Biochemist: The target is bacterial SsrA-binding protein: MIKTGTISTNNKARHLYKLEDEIEAGIVLNGDEVKSLRMGHCDLKDSFVEVVNGQAYVIDMNIPQYAMSHLGSNPKRKRKLLLHKLQIRRLAAKTLQGGYTCVPISIYFNDKGFVKIRIAIAHGKKLFEHKDQIIRRDNERELSRAIKQRET

The starting minibinder is: GKKYAVFLQVRISSDTGNYFFHVRAPDDPNDIDSEKLSARVYIPLSKAQEVIEKGLFGRAILTKEELIEFLKKNFAGYAEDVIKEVEKLN

In silico complex, binder last:
């Protein structure tokens, strides 16, 4: 019994954020959580990824308790992500920049039946679109450079 | 007094599309399941831009009094409910 394919998507993430550096990560799960995921139960809304002490975690991701489990996991417990060390360092560095966060995009079973999560570096689309006063000064400078580059 | 590893970042609410300043403080920075505070200071776009411009984000080790002072100084008019939540910390 090999389950494959999408479990859940963060439908609003691509609408609210400009996304970059999308990567696939493994995720450390309890057995009851895997059972809930097989039933299609996961909510990525308002979840995010944080690096703490050199490890990456998804925060506020909801996996509802599996109904038949007496010892069910906390639905919103932090869950460790499995990434290469260099990927974790890059993620930490990017999320220290102002206006940047990391968000889960989708969670799915891969072709071999393992649970994977796609995450991306994200920033607010509107955060940089409406800087007319600042942009006007910077645009004049950048336009000047572009005109000079065209001259032969 | 007791110090908290505070995590401060500008984020967007999925439900409203509004910006907020996310104030998080775990009780024990080495215990990933300990979290005493996760609070949202809702702010307009212009304030979010100010936060980024002034570098008012990132990680800090603060007492609750220092966090309250920071919120009063930088988020006056926005943070009153969150300040009440911070006051409940040990």
């Amino acid at each position: 019994m090999i389950k494959t394919g999408t479990i859940s998507t963060n439908n609003k993430a691509r609408h609210l954020y400009k996304l970059e550096d999308e990567i696939e990560a493994g995720i450390v799960l309890n057995g009851d959580e895997v059972k809930s995921l097989r039933m299609g139960h996961c909510d990525l809304k308002d979840s995010f990824v944080e690096v703490v002490n050199g490890q990456a975690y998804v925060i506020d991701m909801n996996i509802p308790q599996y109904a038949m489990s007496h010892l069910g996991s906390n639905p919103k417990r932090k869950r460790k992500l499995l990434l290469h060390k260099l990927q974790i360092r890059r993620l930490a560095a990017k999320t220290l920049q102002g206006g940047y966060t990391c968000v889960p995009i989708s969670i799915y079973f891969n072709d071999k039946g393992f649970v994977k999560i796609r995450i991306a570096i994200a920033h607010g689309k509107k955060l940089f679109e409406h800087k007319d006063q600042i942009i006007r000064r910077d645009n004049e400078r950048e336009l000047s450079r572009a005109i000079k580059q065209r001259e032969t | 007094g007791k110090k908290y590893a505070v995590f401060l970042q500008v984020r967007i609410s999925s439900d409203t599309g509004n910006y907020f300043f996310h104030v998080r403080a775990p009780d024990d920075p080495n215990d990933i399941d300990s979290e005493k505070l996760s609070a949202r200071v809702y702010i307009p776009l212009s304030k979010a831009q100010e936060v980024i411009e002034k570098g008012l984000f990132g990680r800090a080790i603060l007492t609750k009094e220092e966090l309250i002072e920071f919120l009063k100084k930088n988020f006056a008019g926005y943070a009153e409910d969150v300040i009440k939540e911070v006051e409940k910390l040990n």

Where do they meet?

Structural biologist: The binder's strands lie against target L16, Y17 and F48, near the charged K45, D46 and E50. Its first helix meets target G98, G99, K126 and L127. All structures and effects here are computed, not measured.

Biochemist: Binder F7 grazes target E50, and binder Q49 rests on target L127. What is the expected outcome of F7L+Q49E?

Structural biologist: Diminished binding is predicted. L7 still only grazes, while E49 packs on target F128 and hydrogen-bonds to its backbone. Binder S14 loses target K45, but the contacts don't clearly explain the decline.

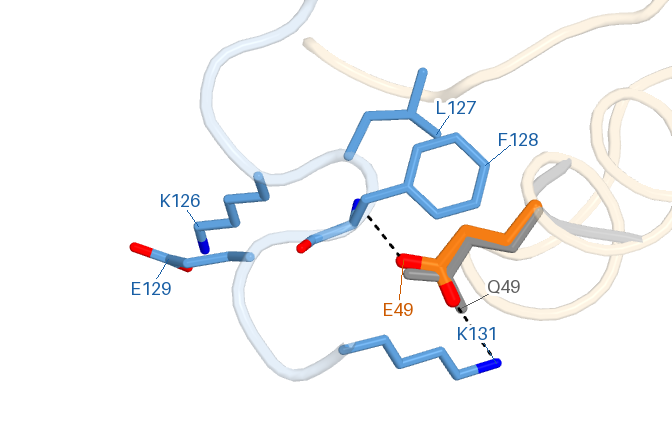
Q49E near target L127 and F128, with the old side chain gray, the new orange and target residues blue. These views use one predicted model apiece and draw its polar contacts as dashes; a bond that most other predictions lack is treated as absent in the text.

Biochemist: Binder Y19 packs against target L127, and binder R59 hydrogen-bonds to target V51's backbone. Does Y19I+R59T favour binding?

Structural biologist: It strongly disfavours it in the prediction, leaving no reliable pose. Either the lost ring or the shorter reach at 59 could be responsible.

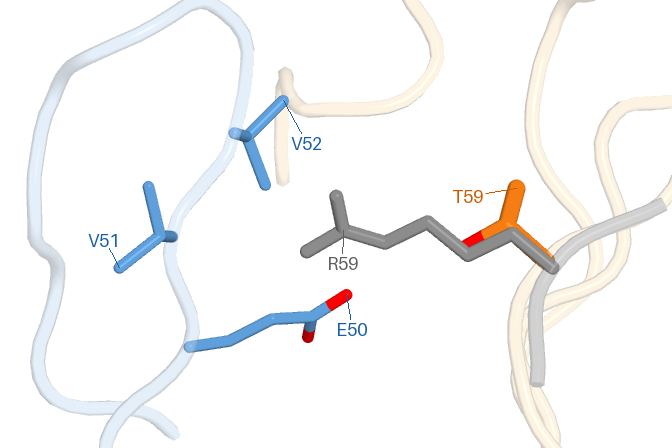
R59T near target E50, V51 and V52.

Biochemist: Is G17I+D33F expected to increase affinity? Binder G17 and D33 just brush target L16 and K78, respectively.

Structural biologist: No, a large decrease is expected, with no convincing complex. Added bulk may not fit, or the binder's strand may need glycine's flexibility.

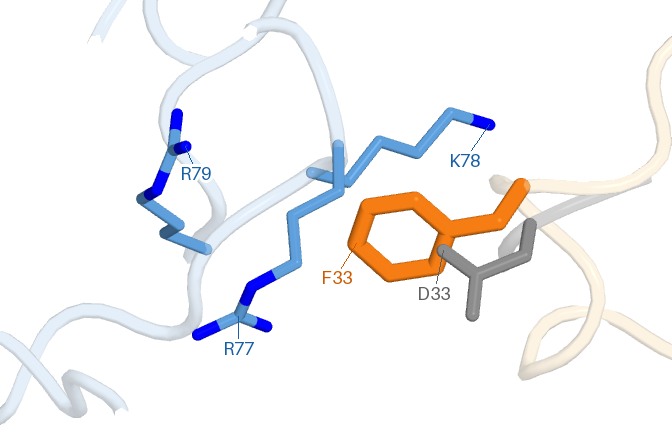
D33F near target R77, K78 and R79.

Biochemist: What about D15Q+Q49R? Binder D15 pairs with target K45 but sits near the like-charged D46; Q49 lies on target L127.

Structural biologist: The model predicts weaker binding. Q15 makes a backbone hydrogen bond with target K12, and R49 forms a salt bridge with target E129. Those gains may not repay losing the K45 bridge and binder I12's packing on target L16.

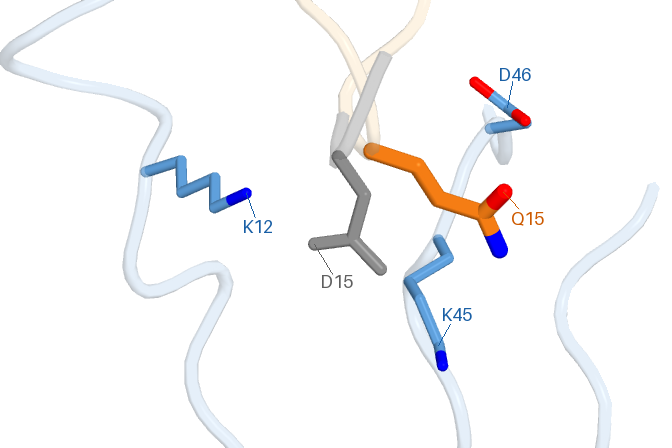
D15Q beside target K12, K45 and D46.

Biochemist: Binder F57 lies on target Q97 and G98, and F7 skims target E50. Does F7R+F57W help or hurt?

Structural biologist: Neither, the prediction suggests. R7 pairs with target E50 and W57 also reaches target I135 and R137, while binder N30 loses its hydrogen bond to target N53. The added contacts bring no evident benefit.

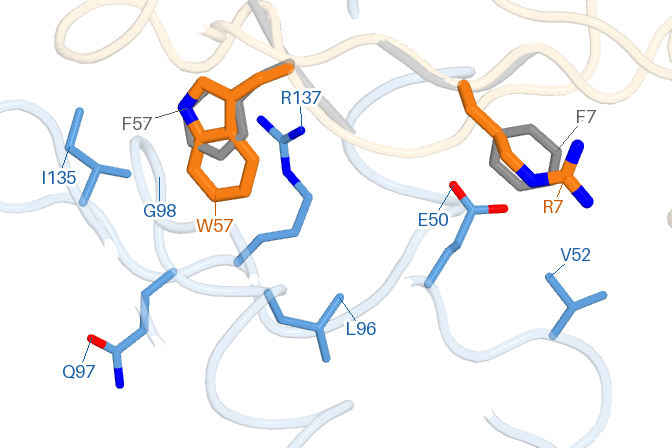
F7R and F57W with target E50, Q97, G98, I135 and R137.

Biochemist: Is S14F+F57Y predicted to raise affinity? Binder S14 hydrogen-bonds to target K12 and D46; F57 covers target Q97 and G98.

Structural biologist: No, a steep fall is expected, and no dependable pose emerges. Since 57 accepted tryptophan, I suspect S14F, which forces a ring into a close polar contact.

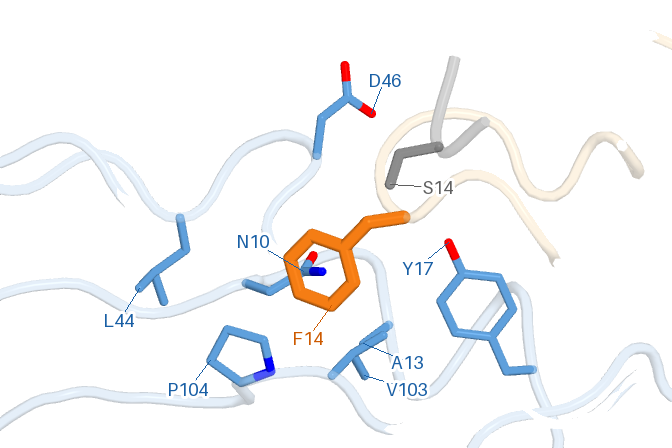
S14F near target A13, Y17 and D46.

Biochemist: Binder L45 contacts target K126, and binder I52 sits against target G98 and G99. What should L45M+I52D do?

Structural biologist: It is predicted to weaken binding greatly. M45 keeps its contact, but D52 only brushes target F128. A carboxylate likely makes a poor substitute for nonpolar packing against glycines.

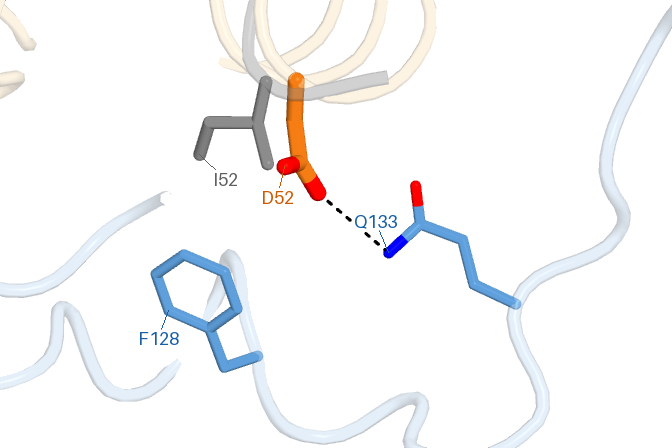
I52D near target F128 and Q133.

Biochemist: Does H22N+P29K favour binding? Binder H22 packs on target F48, and binder P29 lightly touches target V52 and N53.

Structural biologist: The model strongly disfavours it. N22 hardly reaches target F48, and K29 makes only glancing contacts. Losing ring-on-ring packing may matter, as may losing proline's stiffness in the loop.

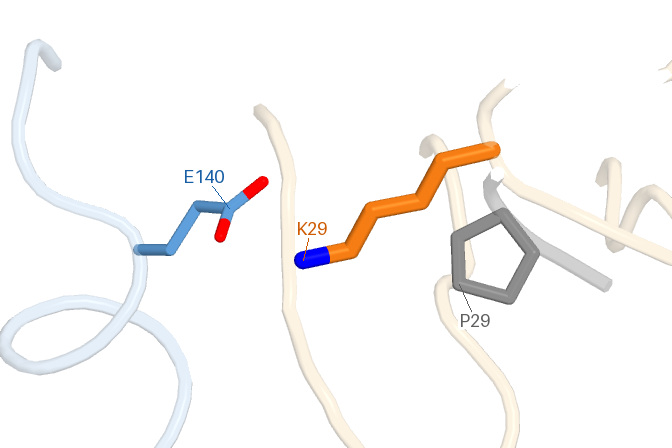
P29K near target E140.

Biochemist: Binder V10 has no stable contact, and binder E35 forms a salt bridge with target K78. Is V10I+E35L expected to increase affinity?

Structural biologist: Yes, an increase is expected, and this becomes the incumbent. I10 grazes target G99 and L127, while L35 has no lasting partner. Binder R24 is no longer close to target K78, perhaps easing repulsion, but the cause is unclear.

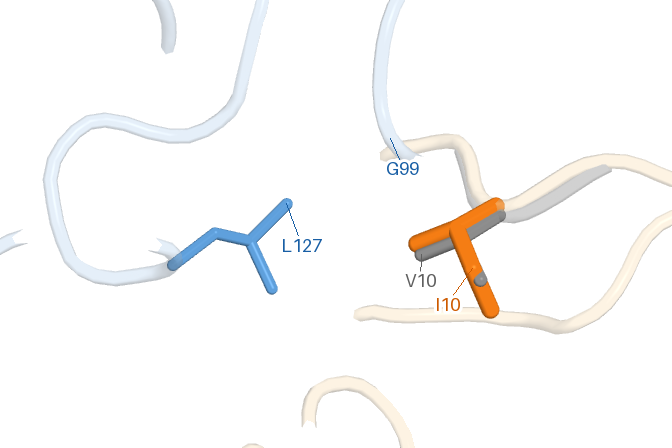
V10I near target G99 and L127.

Biochemist: Binder F57 now spans target Q97, G98 and I135 to R137, and binder E66 touches target K148. What is expected of F57L+E66R?

Structural biologist: The computed outcome is diminished binding. L57 keeps only target G98, and R66 has no steady contact. The pose shifts and binder Q9 loses hydrogen bonds to the backbone of target Q97 and G99, which may contribute.

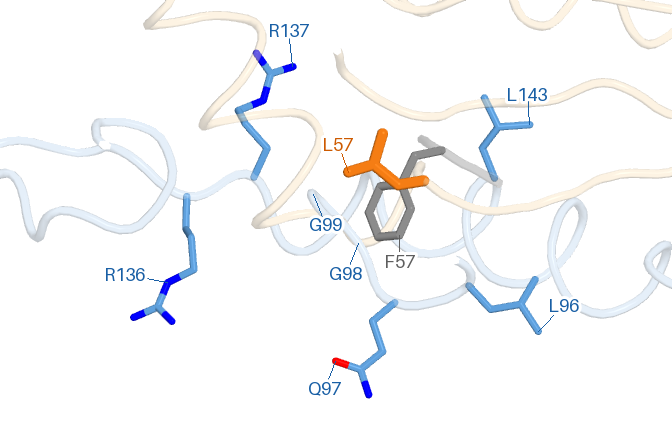
F57L near target Q97, G98, R136 and R137.

Biochemist: Does F57W+A60N favour binding? F57 has those same partners, and binder A60 rests on target L143 and S144.

Structural biologist: Predicted binding is about level. W57 keeps target Q97 and G98, and N60 hydrogen-bonds to target E140 and S144. Binder G55 and I61 lose backbone hydrogen bonds, so the changes may cancel.

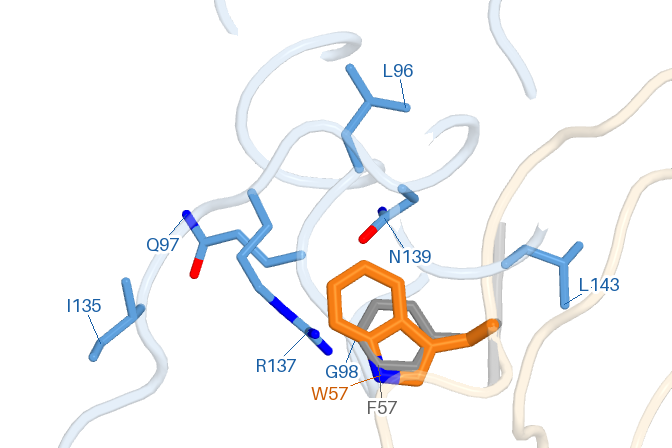
F57W near target Q97, G98 and N139.

Biochemist: Binder I12 packs on target L16 and Y17, with a backbone bond to Y17. Binder I52 contacts target G98, G99, L127 and F128. Is I12G+I52V expected to increase affinity?

Structural biologist: No, a large decrease is expected. The binder docks differently, with G12 bonding to target D46 and V52 on target L16 and Y17. Trimming both nonpolar side chains probably removes what held the original arrangement.

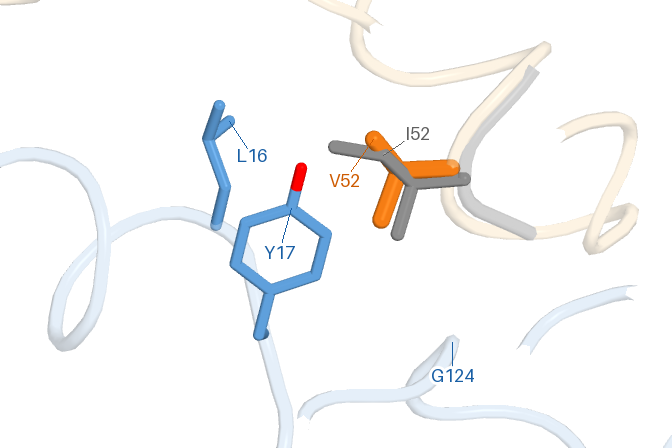
I52V near target L16, Y17 and G124.

Biochemist: Binder R40 and R59 form salt bridges with target D46 and E140, respectively. What is the likely result of R40F+R59L?

Structural biologist: Much weaker binding is predicted. F40 finds no stable partner and L59 merely skims target L96. Neither can pair with a carboxylate, a plausible cause, and binder Q9 also loses hydrogen bonds.

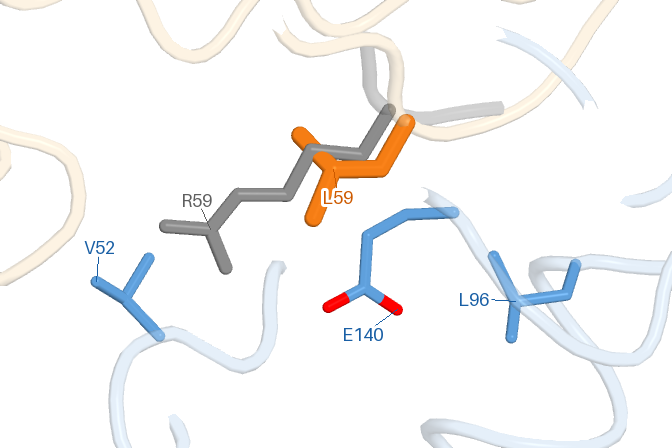
R59L near target V52, L96 and E140.

Biochemist: Does I12R+D31V favour binding? I12 sits on target L16 and Y17, while binder D31 has no regular contact.

Structural biologist: The prediction is strongly against it, with no trustworthy pose. As with the glycine variant, losing isoleucine's fit on that nonpolar patch is the likelier cause.

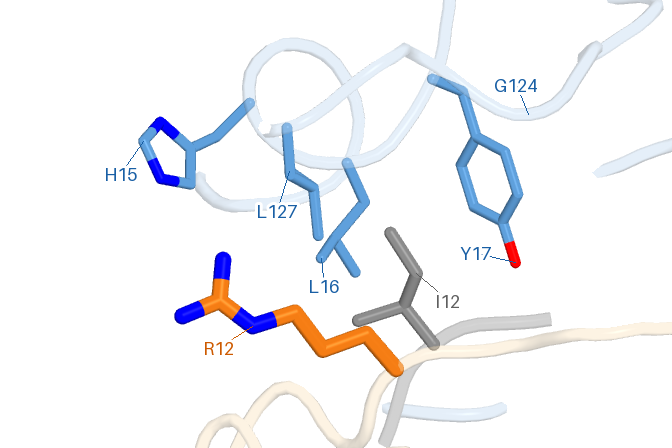
I12R near target L16, Y17 and L127.

Biochemist: A60 packs against target L143 and S144, and binder K73 brushes target E151. Is A60P+K73D expected to raise affinity?

Structural biologist: No, a decrease is expected. Neither new residue holds a contact, the pose moves, and binder Q9 again loses bonds. Proline lacks a backbone NH and may distort the binder's strand.

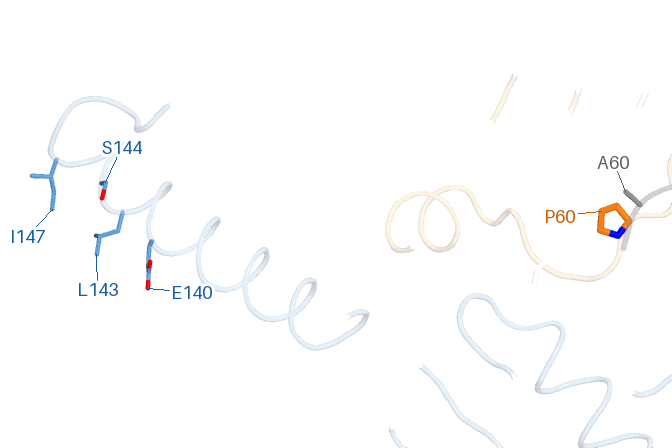
A60P near target E140, L143 and S144.

Biochemist: What should F57G+I61V do? F57 covers target Q97, G98 and I135 to R137; binder I61 touches target E140 and makes a backbone bond with target S144.

Structural biologist: It is expected to improve binding, and this is the new incumbent. G57 only grazes target L96, and V61 has no persistent contact. The pose shifts, with binder S14 now packing on target K12. Perhaps the binder seats better, though leucine at 57 brought no such gain with its partner mutation, so smaller size alone is no explanation.

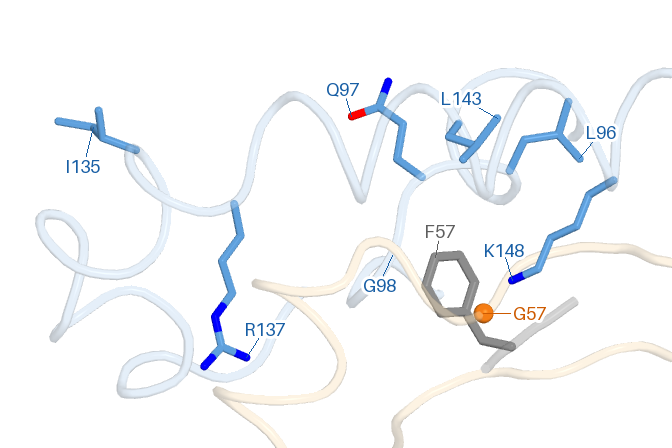
F57G near target L96, Q97, G98 and R137.

Biochemist: Neither binder P26 nor binder V51 keeps a target contact. Does P26F+V51T favour binding?

Structural biologist: It favours it in the model, and becomes the incumbent. F26 packs on target E50, while T51 remains out of contact. Binder I32 packs on target V52 and Y57, and binder N30 gains a backbone bond to target N53. Fuller coverage of these target strands may explain the gain.

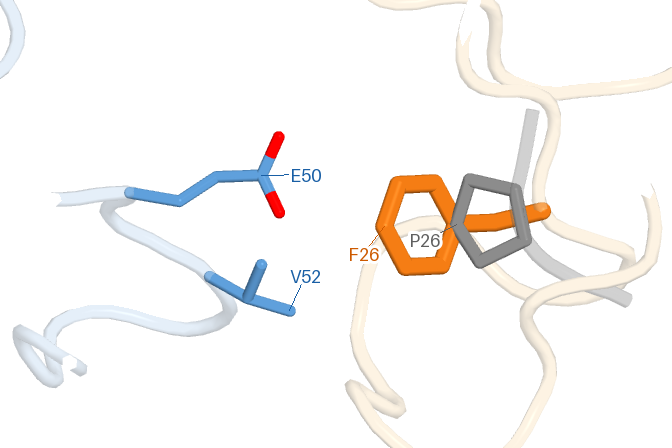
P26F beside target E50 and V52.

Biochemist: N30 both packs on and bonds to target N53; R59 bonds to target V51's backbone and packs on target L96. Is N30D+R59K predicted to increase affinity?

Structural biologist: No, little change is expected. D30 keeps both contacts, understandably for a similar shape bonding through its backbone. K59 only brushes target V51 and L96, so arginine's hydrogen bond seems dispensable here.

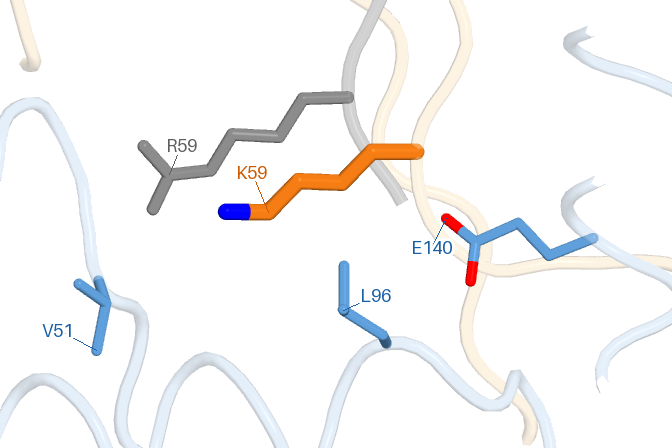
R59K near target V51, L96 and E140.

Biochemist: Which candidate is best overall?

Structural biologist: The one carrying V10I+E35L, F57G+I61V and P26F+V51T. It has a confidently modelled interface and is predicted to bind far better than the start: GKKYAVFLQIRISSDTGNYFFHVRAFDDPNDIDSLKLSARVYIPLSKAQETIEKGLGGRAVLTKEELIEFLKKNFAGYAEDVIKEVEKLN

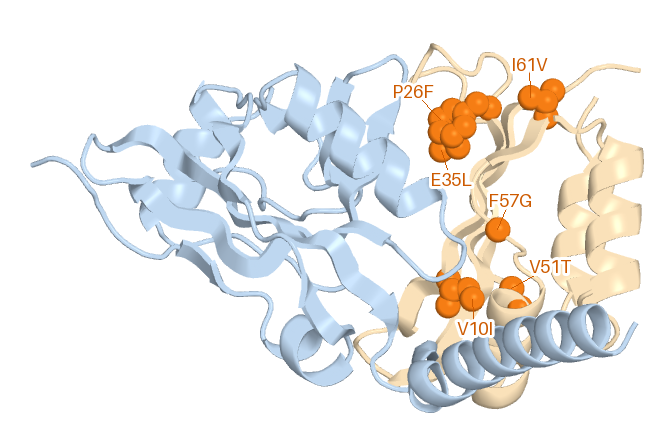
The final complex, with the target pale blue, the binder pale orange and mutated side chains as orange spheres.

Biochemist: So what does this target want from a binder?

Structural biologist: The predictions favour isoleucine at binder 12 on target L16 and Y17, and at binder 52 against target G99, L127 and F128. They favour a small hydrogen-bonding residue at 14 by target D46, and an acid at 15 by target K45. Rings suit 19, 22 and 26, on target L127, F48 and E50 respectively. Position 59 seems to prefer a long basic side chain, while 57 needs no ring.

Binder Q9 bonds to the backbone of target T95 and Y100, R11 to target T101, and R24 pairs with target E50, though none of the three is varied.

The predictions argue against bulk at 14, charge or shrinkage at 12 and 52, proline at 60, and swapping the arginines at 40 and 59 for nonpolar residues. Since every mutation comes paired, these individual preferences remain inferences.